Scientist: The target is an Fe-S metabolism associated domain-containing protein from Alphaproteobacteria: MTDRPAISDLQEELIDDFALFDDWMDRYRYIIQMGDALPALSAEEMVDGNLLKGCQSQVWLLRGRSDEGRVQLRGTSDAAIVRGLVALMLRVYDDQPAQDILDHPPRFIAEIGLDEHLSPTRKNGLASMVSAIMDEARSAL

The starting design is a 65-residue minibinder: MSEEEFEKKLSAKELDFFRYFLKYPSEFDDFRELVKAFNEIEPSFSRDELKDLLEDIIEFLLENQ

Structure prediction before any mutation:
């Protein structure tokens, strides 16, 4: 457990990974590939109760916690770019201490340039994901 | 889906942007210039709308690889 990367390190890793690409088509391709690697959810998990509100695409986010206060996240989407955005958020925040999540907002979003390049529709979906993850972390304290 | 099926879902100005995108030099690393340039040609198609369509086009192209 002491070997789990810190949120700040995971964000730096994403920033460095995206910096290796020369153009945004390759970065979008990477985003979609990360989403394709997400574990599938069952039909019982893909229910309206797990849908994020405020997303134009359907985004399911399963939220749980360990007895020790770590937030446990799983999720998917029916849209490839948005599913990739889910994958980015989970890579940084899944299985992390709730207080660490609250202390480390997703600065990688701006550093990678997602806030400048994503359409308003996808940006709003991403903001909804961030809000839901922060809400879950607050509830786990 | 085929290119024909994707194109049938597009309005006339959306199809114009799709065709413009297909001619855009692949060595450009920043789609924001593409969006800005087309918005100057067709001001009624806002940059926000063009960004939404751009991402739909990217999804279409990359999922049909």
């Amino acid at each position: 457990m002491t070997d789990r990367p810190a949120i700040s390190d995971l964000q730096e890793e994403l920033i460095d990974d995206f910096a290796l690409f020369d153009d945004w088509m390759d970065r979008y391709r990477y985003i979609i590939q990360m989403g394709d690697a997400l574990p599938a959810l069952s039909a019982e998990e893909m229910v309206d109760g797990n849908l994020l509100k405020g997303c134009q695409s359907q985004v399911w986010l399963l939220r749980g916690r360990s007895d020790e206060g770590r937030v446990q996240l799983r999720g998917t989407s029916d849209a490839a770019i948005v599913r990739g955005l889910v994958a980015l958020m989970l890579r940084v925040y899944d299985d992390q201490p709730a207080q660490d999540i609250l202390d480390h907002p997703p600065r990688f979003i701006a550093e990678i340039g997602l806030d400048e390049h994503l359409s308003p529709t996808r940006k709003n979906g991403l903001a909804s994901m961030v809000s839901a993850i922060m809400d879950e972390a607050r509830s786990a304290l | 889906m085929s290119e024909e099926e994707f194109e049938k879902k597009l309005s006339a100005k959306e199809l114009d942007f799709f065709r413009y995108f297909l001619k855009y030099p692949s060595e450009f690393d920043d789609f924001r210039e593409l969006v800005k340039a087309f918005n100057e040609i067709e001001p009624s198609f806002s940059r926000d709308e063009l960004k939404d369509l751009l991402e739909d086009i990217i999804e279409f192209l990359l999922e049909n690889q």

Where do they meet?

Colleague: Mostly along the binder's fourth helix. Its D52, E55, D56 and E59 gather around target R122, with target S119 and I81 nearby. Binder F31, I58 and L62 cover a hydrophobic patch formed by target W24, M25, Y28 and I32. All structures and outcomes here are computed predictions, with no measured affinities behind them.

Scientist: What happens in the first trial, with F31L and E59A?

Colleague: The variant ranks far lower, and no reliable binding pose emerges. F31, on the binder's third helix, normally rests against target W24, M25 and Y28, while E59 pairs with target R122 and hydrogen-bonds to the I81 backbone. Leucine offers less surface and alanine has no charge, so either could be responsible.

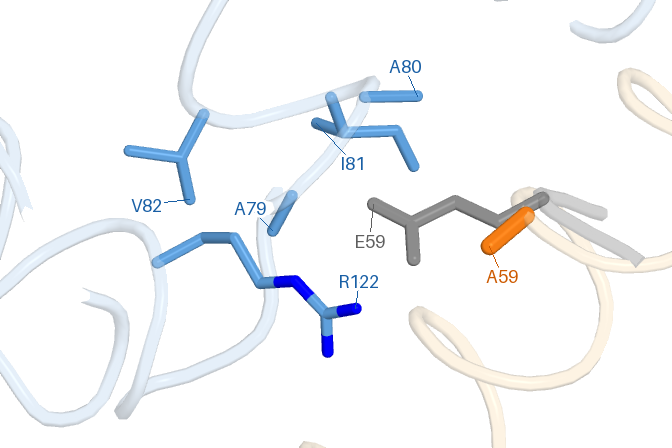
E59A is overlaid on the earlier pose near target I81 and R122, with the old side chain gray, the new one orange and target residues blue. The close-ups each come from a single predicted structure, whose polar contacts are dashed; the text goes by what most predictions agree on, which may be fewer bonds.

Scientist: What about E55A with I58V?

Colleague: That pair is predicted to be very harmful, leaving the binder's placement uncertain. Alanine cannot reproduce E55's hydrogen bonds to target Y28 and S119 or its salt bridge to R122. Valine also trims a side chain that lies against target M25 and Y28.

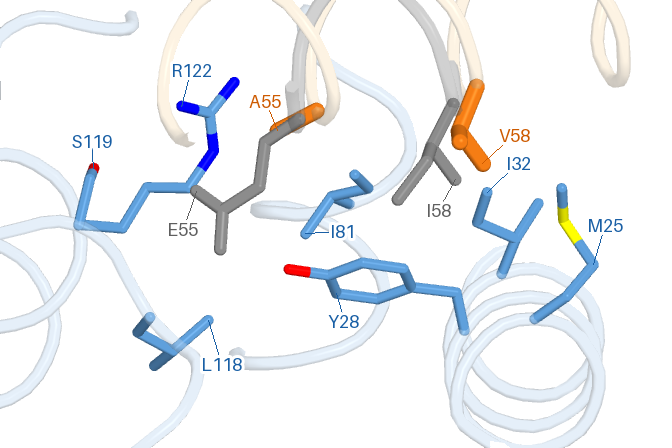
E55A and I58V are shown with target M25, Y28, S119 and R122.

Scientist: And D52E together with E55K?

Colleague: It also ranks far lower, without a dependable pose. Binder D52 hydrogen-bonds to target S119 and T121, and glutamate keeps its charge while adding length. Lysine reverses the charge facing target R122, so repulsion is plausible, though this trial cannot separate the mutations.

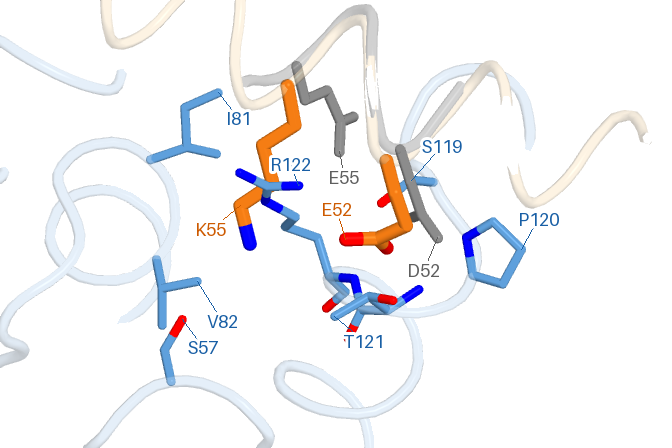
E55K and D52E are overlaid on the earlier pose beside target S119, T121 and R122.

Scientist: How do D30Q and D52M fare?

Colleague: They rank far below the starting design, and the complex is unresolved. Binder D30 sits in a loop and only grazes target H117. I suspect the other mutation more, since methionine cannot replace aspartate's hydrogen bonds to target S119 and T121.

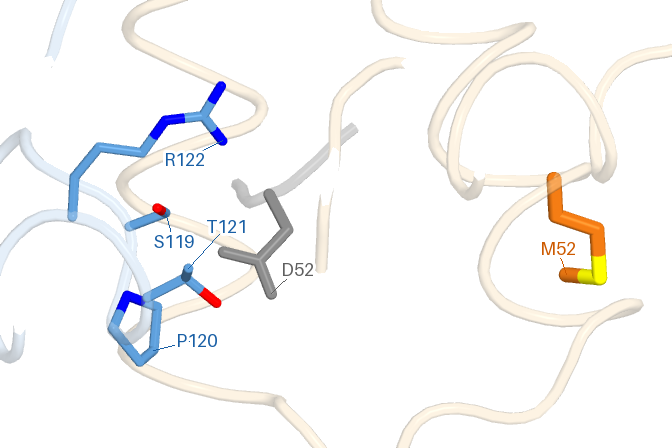
D52M is overlaid on the earlier pose beside target S119 through R122.

Scientist: What does P25Y do alone?

Colleague: It is predicted to be helpful, and this variant becomes the baseline. The proline, in the binder's second helix, has no consistent target contact, whereas tyrosine reaches target M25. Covering more of that hydrophobic side chain probably outweighs binder L62 losing touch with target Y28 and binder D29 approaching the similarly charged target D23.

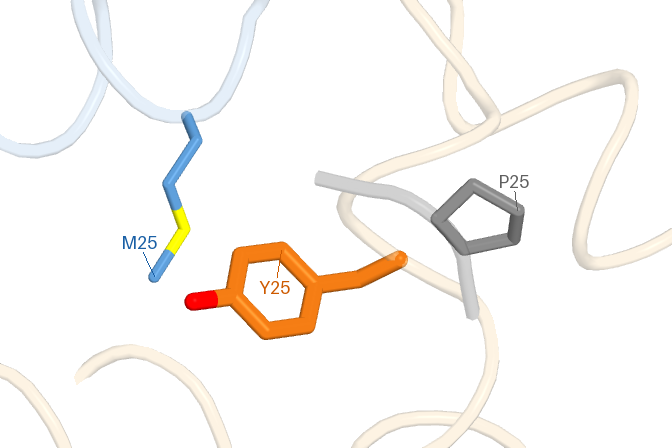
P25Y is shown near target M25, with the old binder overlaid on the new pose.

Scientist: From that baseline, what about D29R and E55R?

Colleague: The combination is predicted to be very harmful, with no trustworthy pose. Binder D29, in a loop, shares a backbone hydrogen bond with target W24, and arginine there might suit the neighboring target D23. At position 55, however, it replaces target R122's salt-bridge partner with another positive charge, which may overwhelm any benefit.

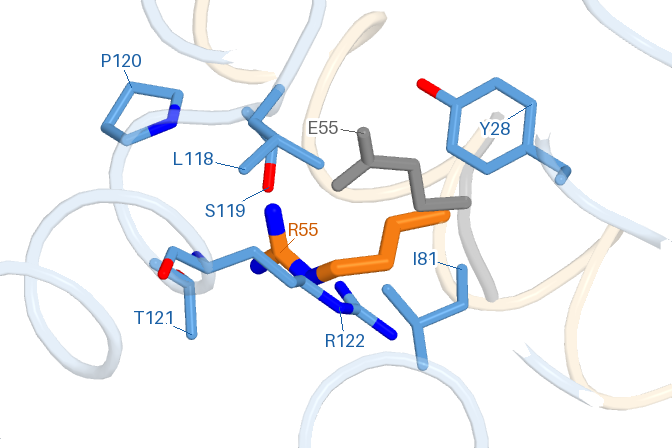
E55R is overlaid on the earlier pose among target Y28, S119 and R122.

Scientist: How about L62V and Q65E, near the binder's C-terminus?

Colleague: Together they rank higher, and both join the baseline. Valine keeps leucine's contacts with target R29 and I32 but gives up M25, and binder E63 eases away from target A80. The terminal glutamine only brushes target R29, whereas glutamate lies against it and forms a salt bridge. That charge pair may explain the gain, though neither mutation is tested alone.

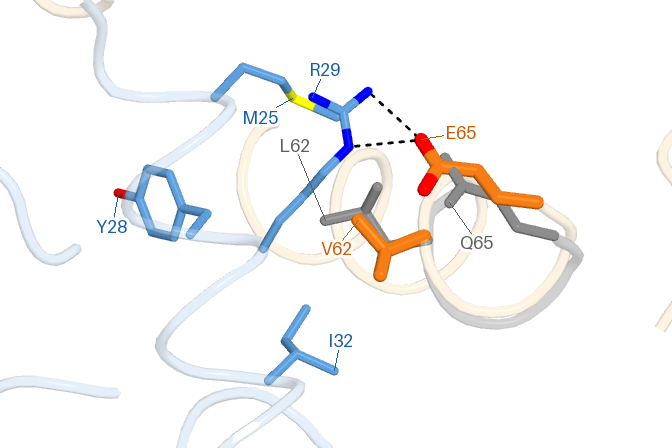
L62V and Q65E are shown with target M25, Y28, R29 and I32.

Scientist: What comes of D56E with E59H?

Colleague: The design ranks far lower and cannot be placed reliably. Both original acids form salt bridges with target R122, and E59 also hydrogen-bonds to the target backbone at A80 and I81. Position 56 stays acidic, so the mostly neutral, differently shaped histidine is the likelier problem.

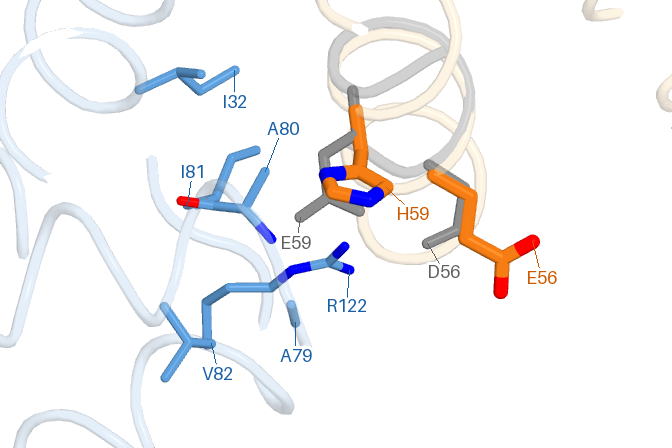
E59H and D56E are overlaid on the earlier pose near target A80, I81 and R122.

Scientist: And E55L by itself?

Colleague: It ranks lower. Leucine still touches target Y28, I81, L118, S119 and R122, but glutamate's hydrogen bonds and salt bridge disappear. Binder D52 picks up a salt bridge to target R122, while it and E59 each lose a hydrogen bond to the target backbone. Filling this space apparently preserves the pose without replacing the polar interactions.

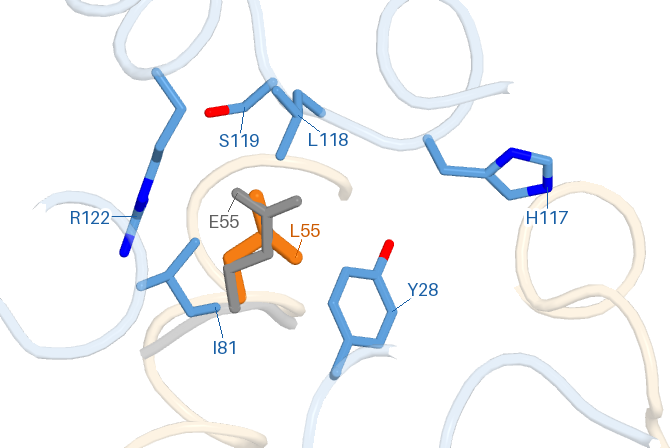
E55L is shown among target Y28, I81, L118, S119 and R122.

Scientist: What does F21Y do in the second helix?

Colleague: It is predicted to be harmful. Either ring makes only glancing contact with target M25, so the direct contacts do not explain it. Binder Y25 loses its contact with target M25, and binder D29 withdraws from target D23, suggesting an indirect effect of the added hydroxyl.

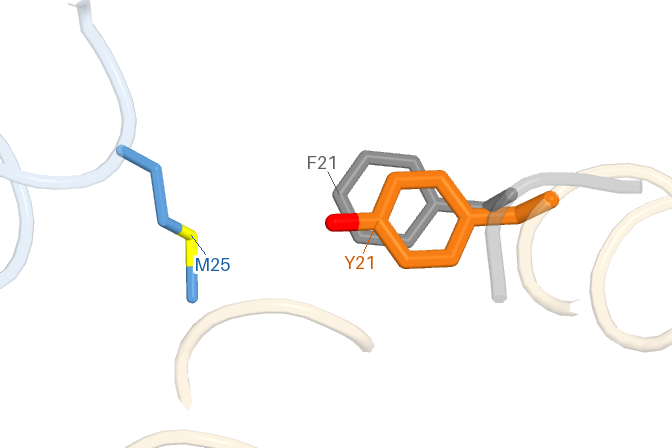
F21Y is shown beside target M25.

Scientist: How does E55Y with L61M compare?

Colleague: It ranks far below the baseline. Tyrosine hydrogen-bonds to target Y28 and the backbone of H117 and L118, but loses the S119 bonds and the R122 salt bridge. Binder D52 also loses some contact with target S119 and T121. Position 61 touches target M25 either way, which points tentatively to the bulky, uncharged tyrosine.

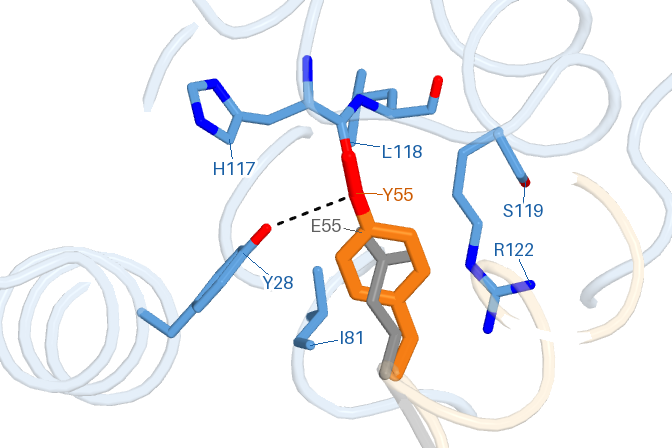
E55Y is shown with target Y28, H117, L118, S119 and R122.

Scientist: What about E59Q and E63R?

Colleague: They are predicted to be very harmful. Glutamine retains the hydrogen bonds to the target's A80 and I81 backbone but loses the R122 salt bridge. Binder E63 hardly reaches target A80, while arginine pairs with target D36 and comes close to the positive target R83. Lost attraction and new repulsion could both contribute.

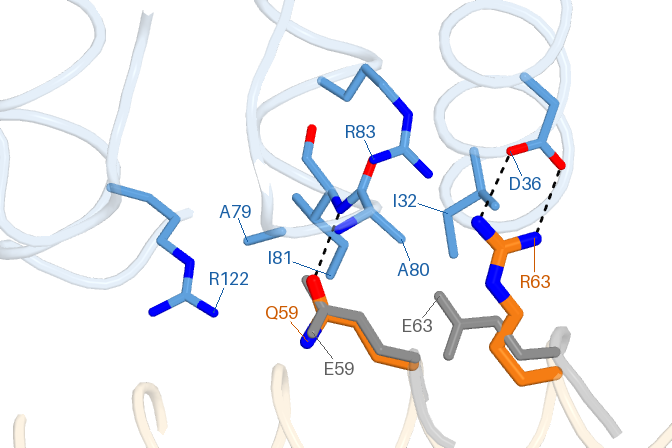
E59Q and E63R are shown with target D36, A80, I81, R83 and R122.

Scientist: And K51M with D52E?

Colleague: This pair ranks higher, and both mutations enter the baseline. Methionine stays against target S119, although lysine's hydrogen bond to the target E116 backbone goes, as does one between binder R32 and target H117. Glutamate keeps the bonds to target S119 and T121, adds packing against P120 and T121, and forms a salt bridge with R122. Its extra reach may be the advantage, though methionine could contribute. This also suggests that E55K drives the earlier drop involving D52E.

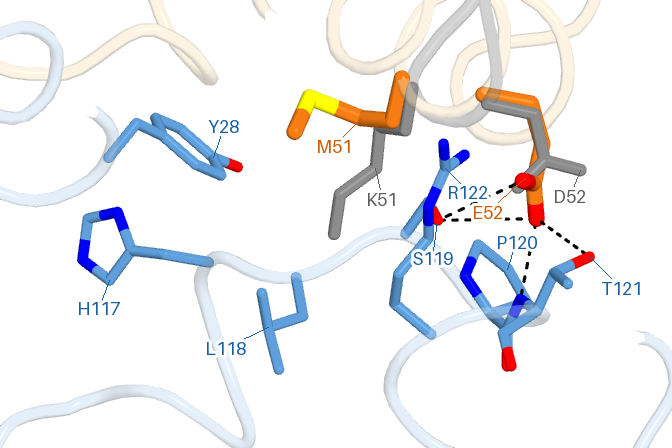
D52E and K51M are shown beside target S119, P120, T121 and R122.

Scientist: What happens with Y25I and F31W?

Colleague: The variant ranks far lower. Isoleucine loses tyrosine's contact with target M25. Tryptophan keeps target W24 but touches H117 in place of M25 and Y28, and binder D29 loses its backbone hydrogen bond to target W24. Both mutations seem to uncover the hydrophobic patch.

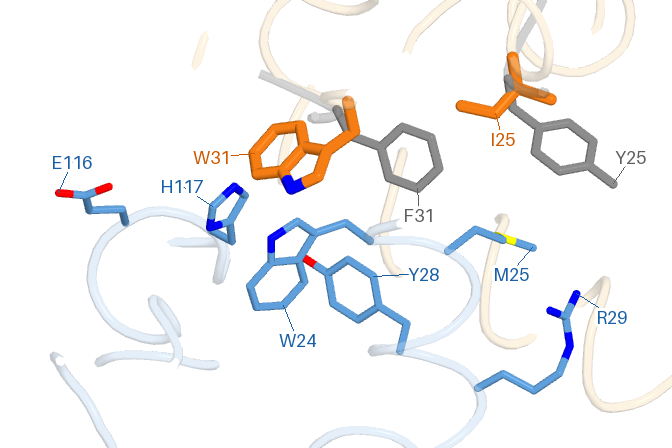
F31W and Y25I are shown with target W24, M25, Y28 and H117.

Scientist: How about F31V and E65Q?

Colleague: That combination is predicted to be very harmful. Valine reaches target W24 and Y28 but misses M25, and glutamine replaces the salt bridge to target R29 with a hydrogen bond. Either loss could matter, and a new hydrogen bond from binder D30 to target H117 does not rescue the design.

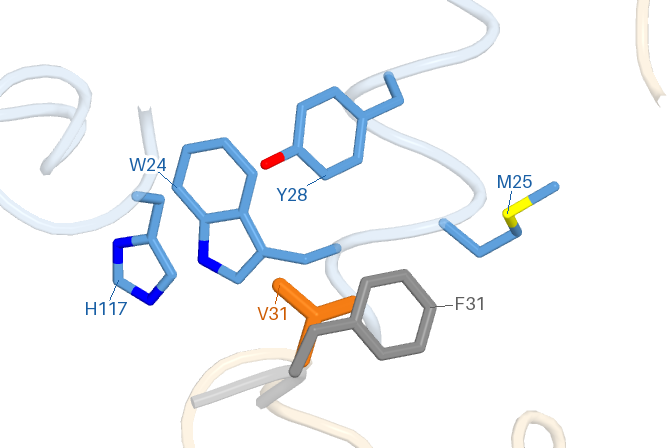
F31V is shown with target W24, M25, Y28 and H117.

Scientist: And E52S with E55T?

Colleague: They rank far lower. Serine scarcely reaches target S119 and R122, while threonine makes just a hydrogen bond to R122. Both seem too short, and lack the charge, to sustain the glutamates' network, despite new binder contacts with target H117 and A80.

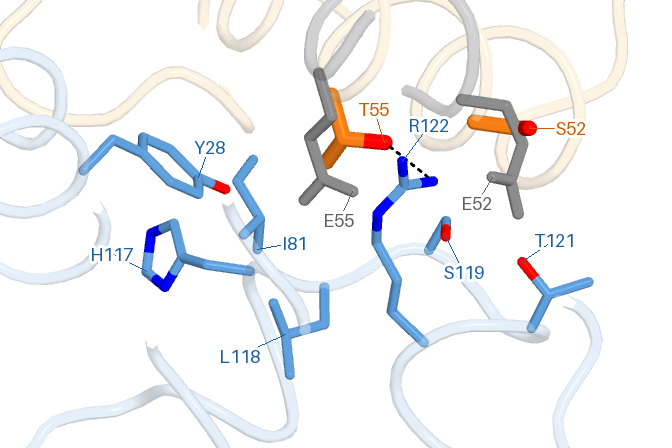
E55T and E52S are shown with target Y28, S119, T121 and R122.

Scientist: Which design is best overall?

Colleague: The one carrying P25Y, K51M, D52E, L62V and Q65E, which ranks far higher than the start and has a confidently predicted interface. Its sequence is: MSEEEFEKKLSAKELDFFRYFLKYYSEFDDFRELVKAFNEIEPSFSRDELMELLEDIIEFLVENE

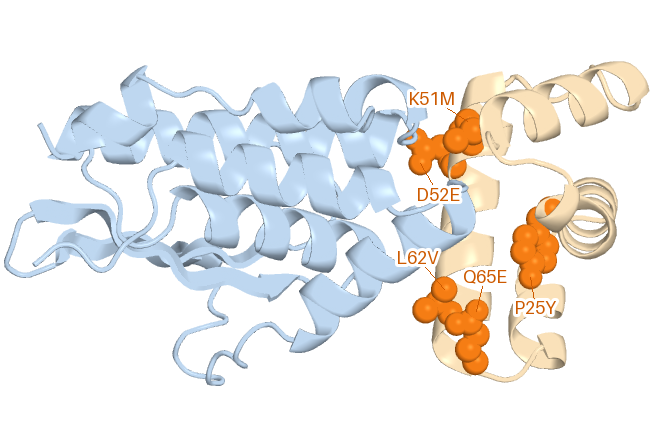
The final complex shows the target in pale blue and the binder in pale orange, with side chains that differ from the start as orange spheres.

Scientist: So what does this target want from a binder?

Colleague: The predictions favor an acidic helix face, with binder E52, E55, D56 and E59 surrounding target R122 and the glutamates hydrogen-bonding to target Y28, S119, T121 and the I81 backbone. The evidence is clearest for E55, where even a replacement that keeps the packing ranks lower.

They also favor hydrophobic cover beside that network: binder Y25 on target M25, binder F31 across target W24, M25 and Y28, and aliphatic side chains at binder positions 58 and 62. At the edges, binder M51 rests on target S119 and binder E65 pairs with target R29, though both are supported only by paired mutations.

The changes to avoid, by these predictions, are neutral or positive residues in the acidic cluster, a hydroxyl on binder F21, and probably any smaller or bulkier substitute for binder F31.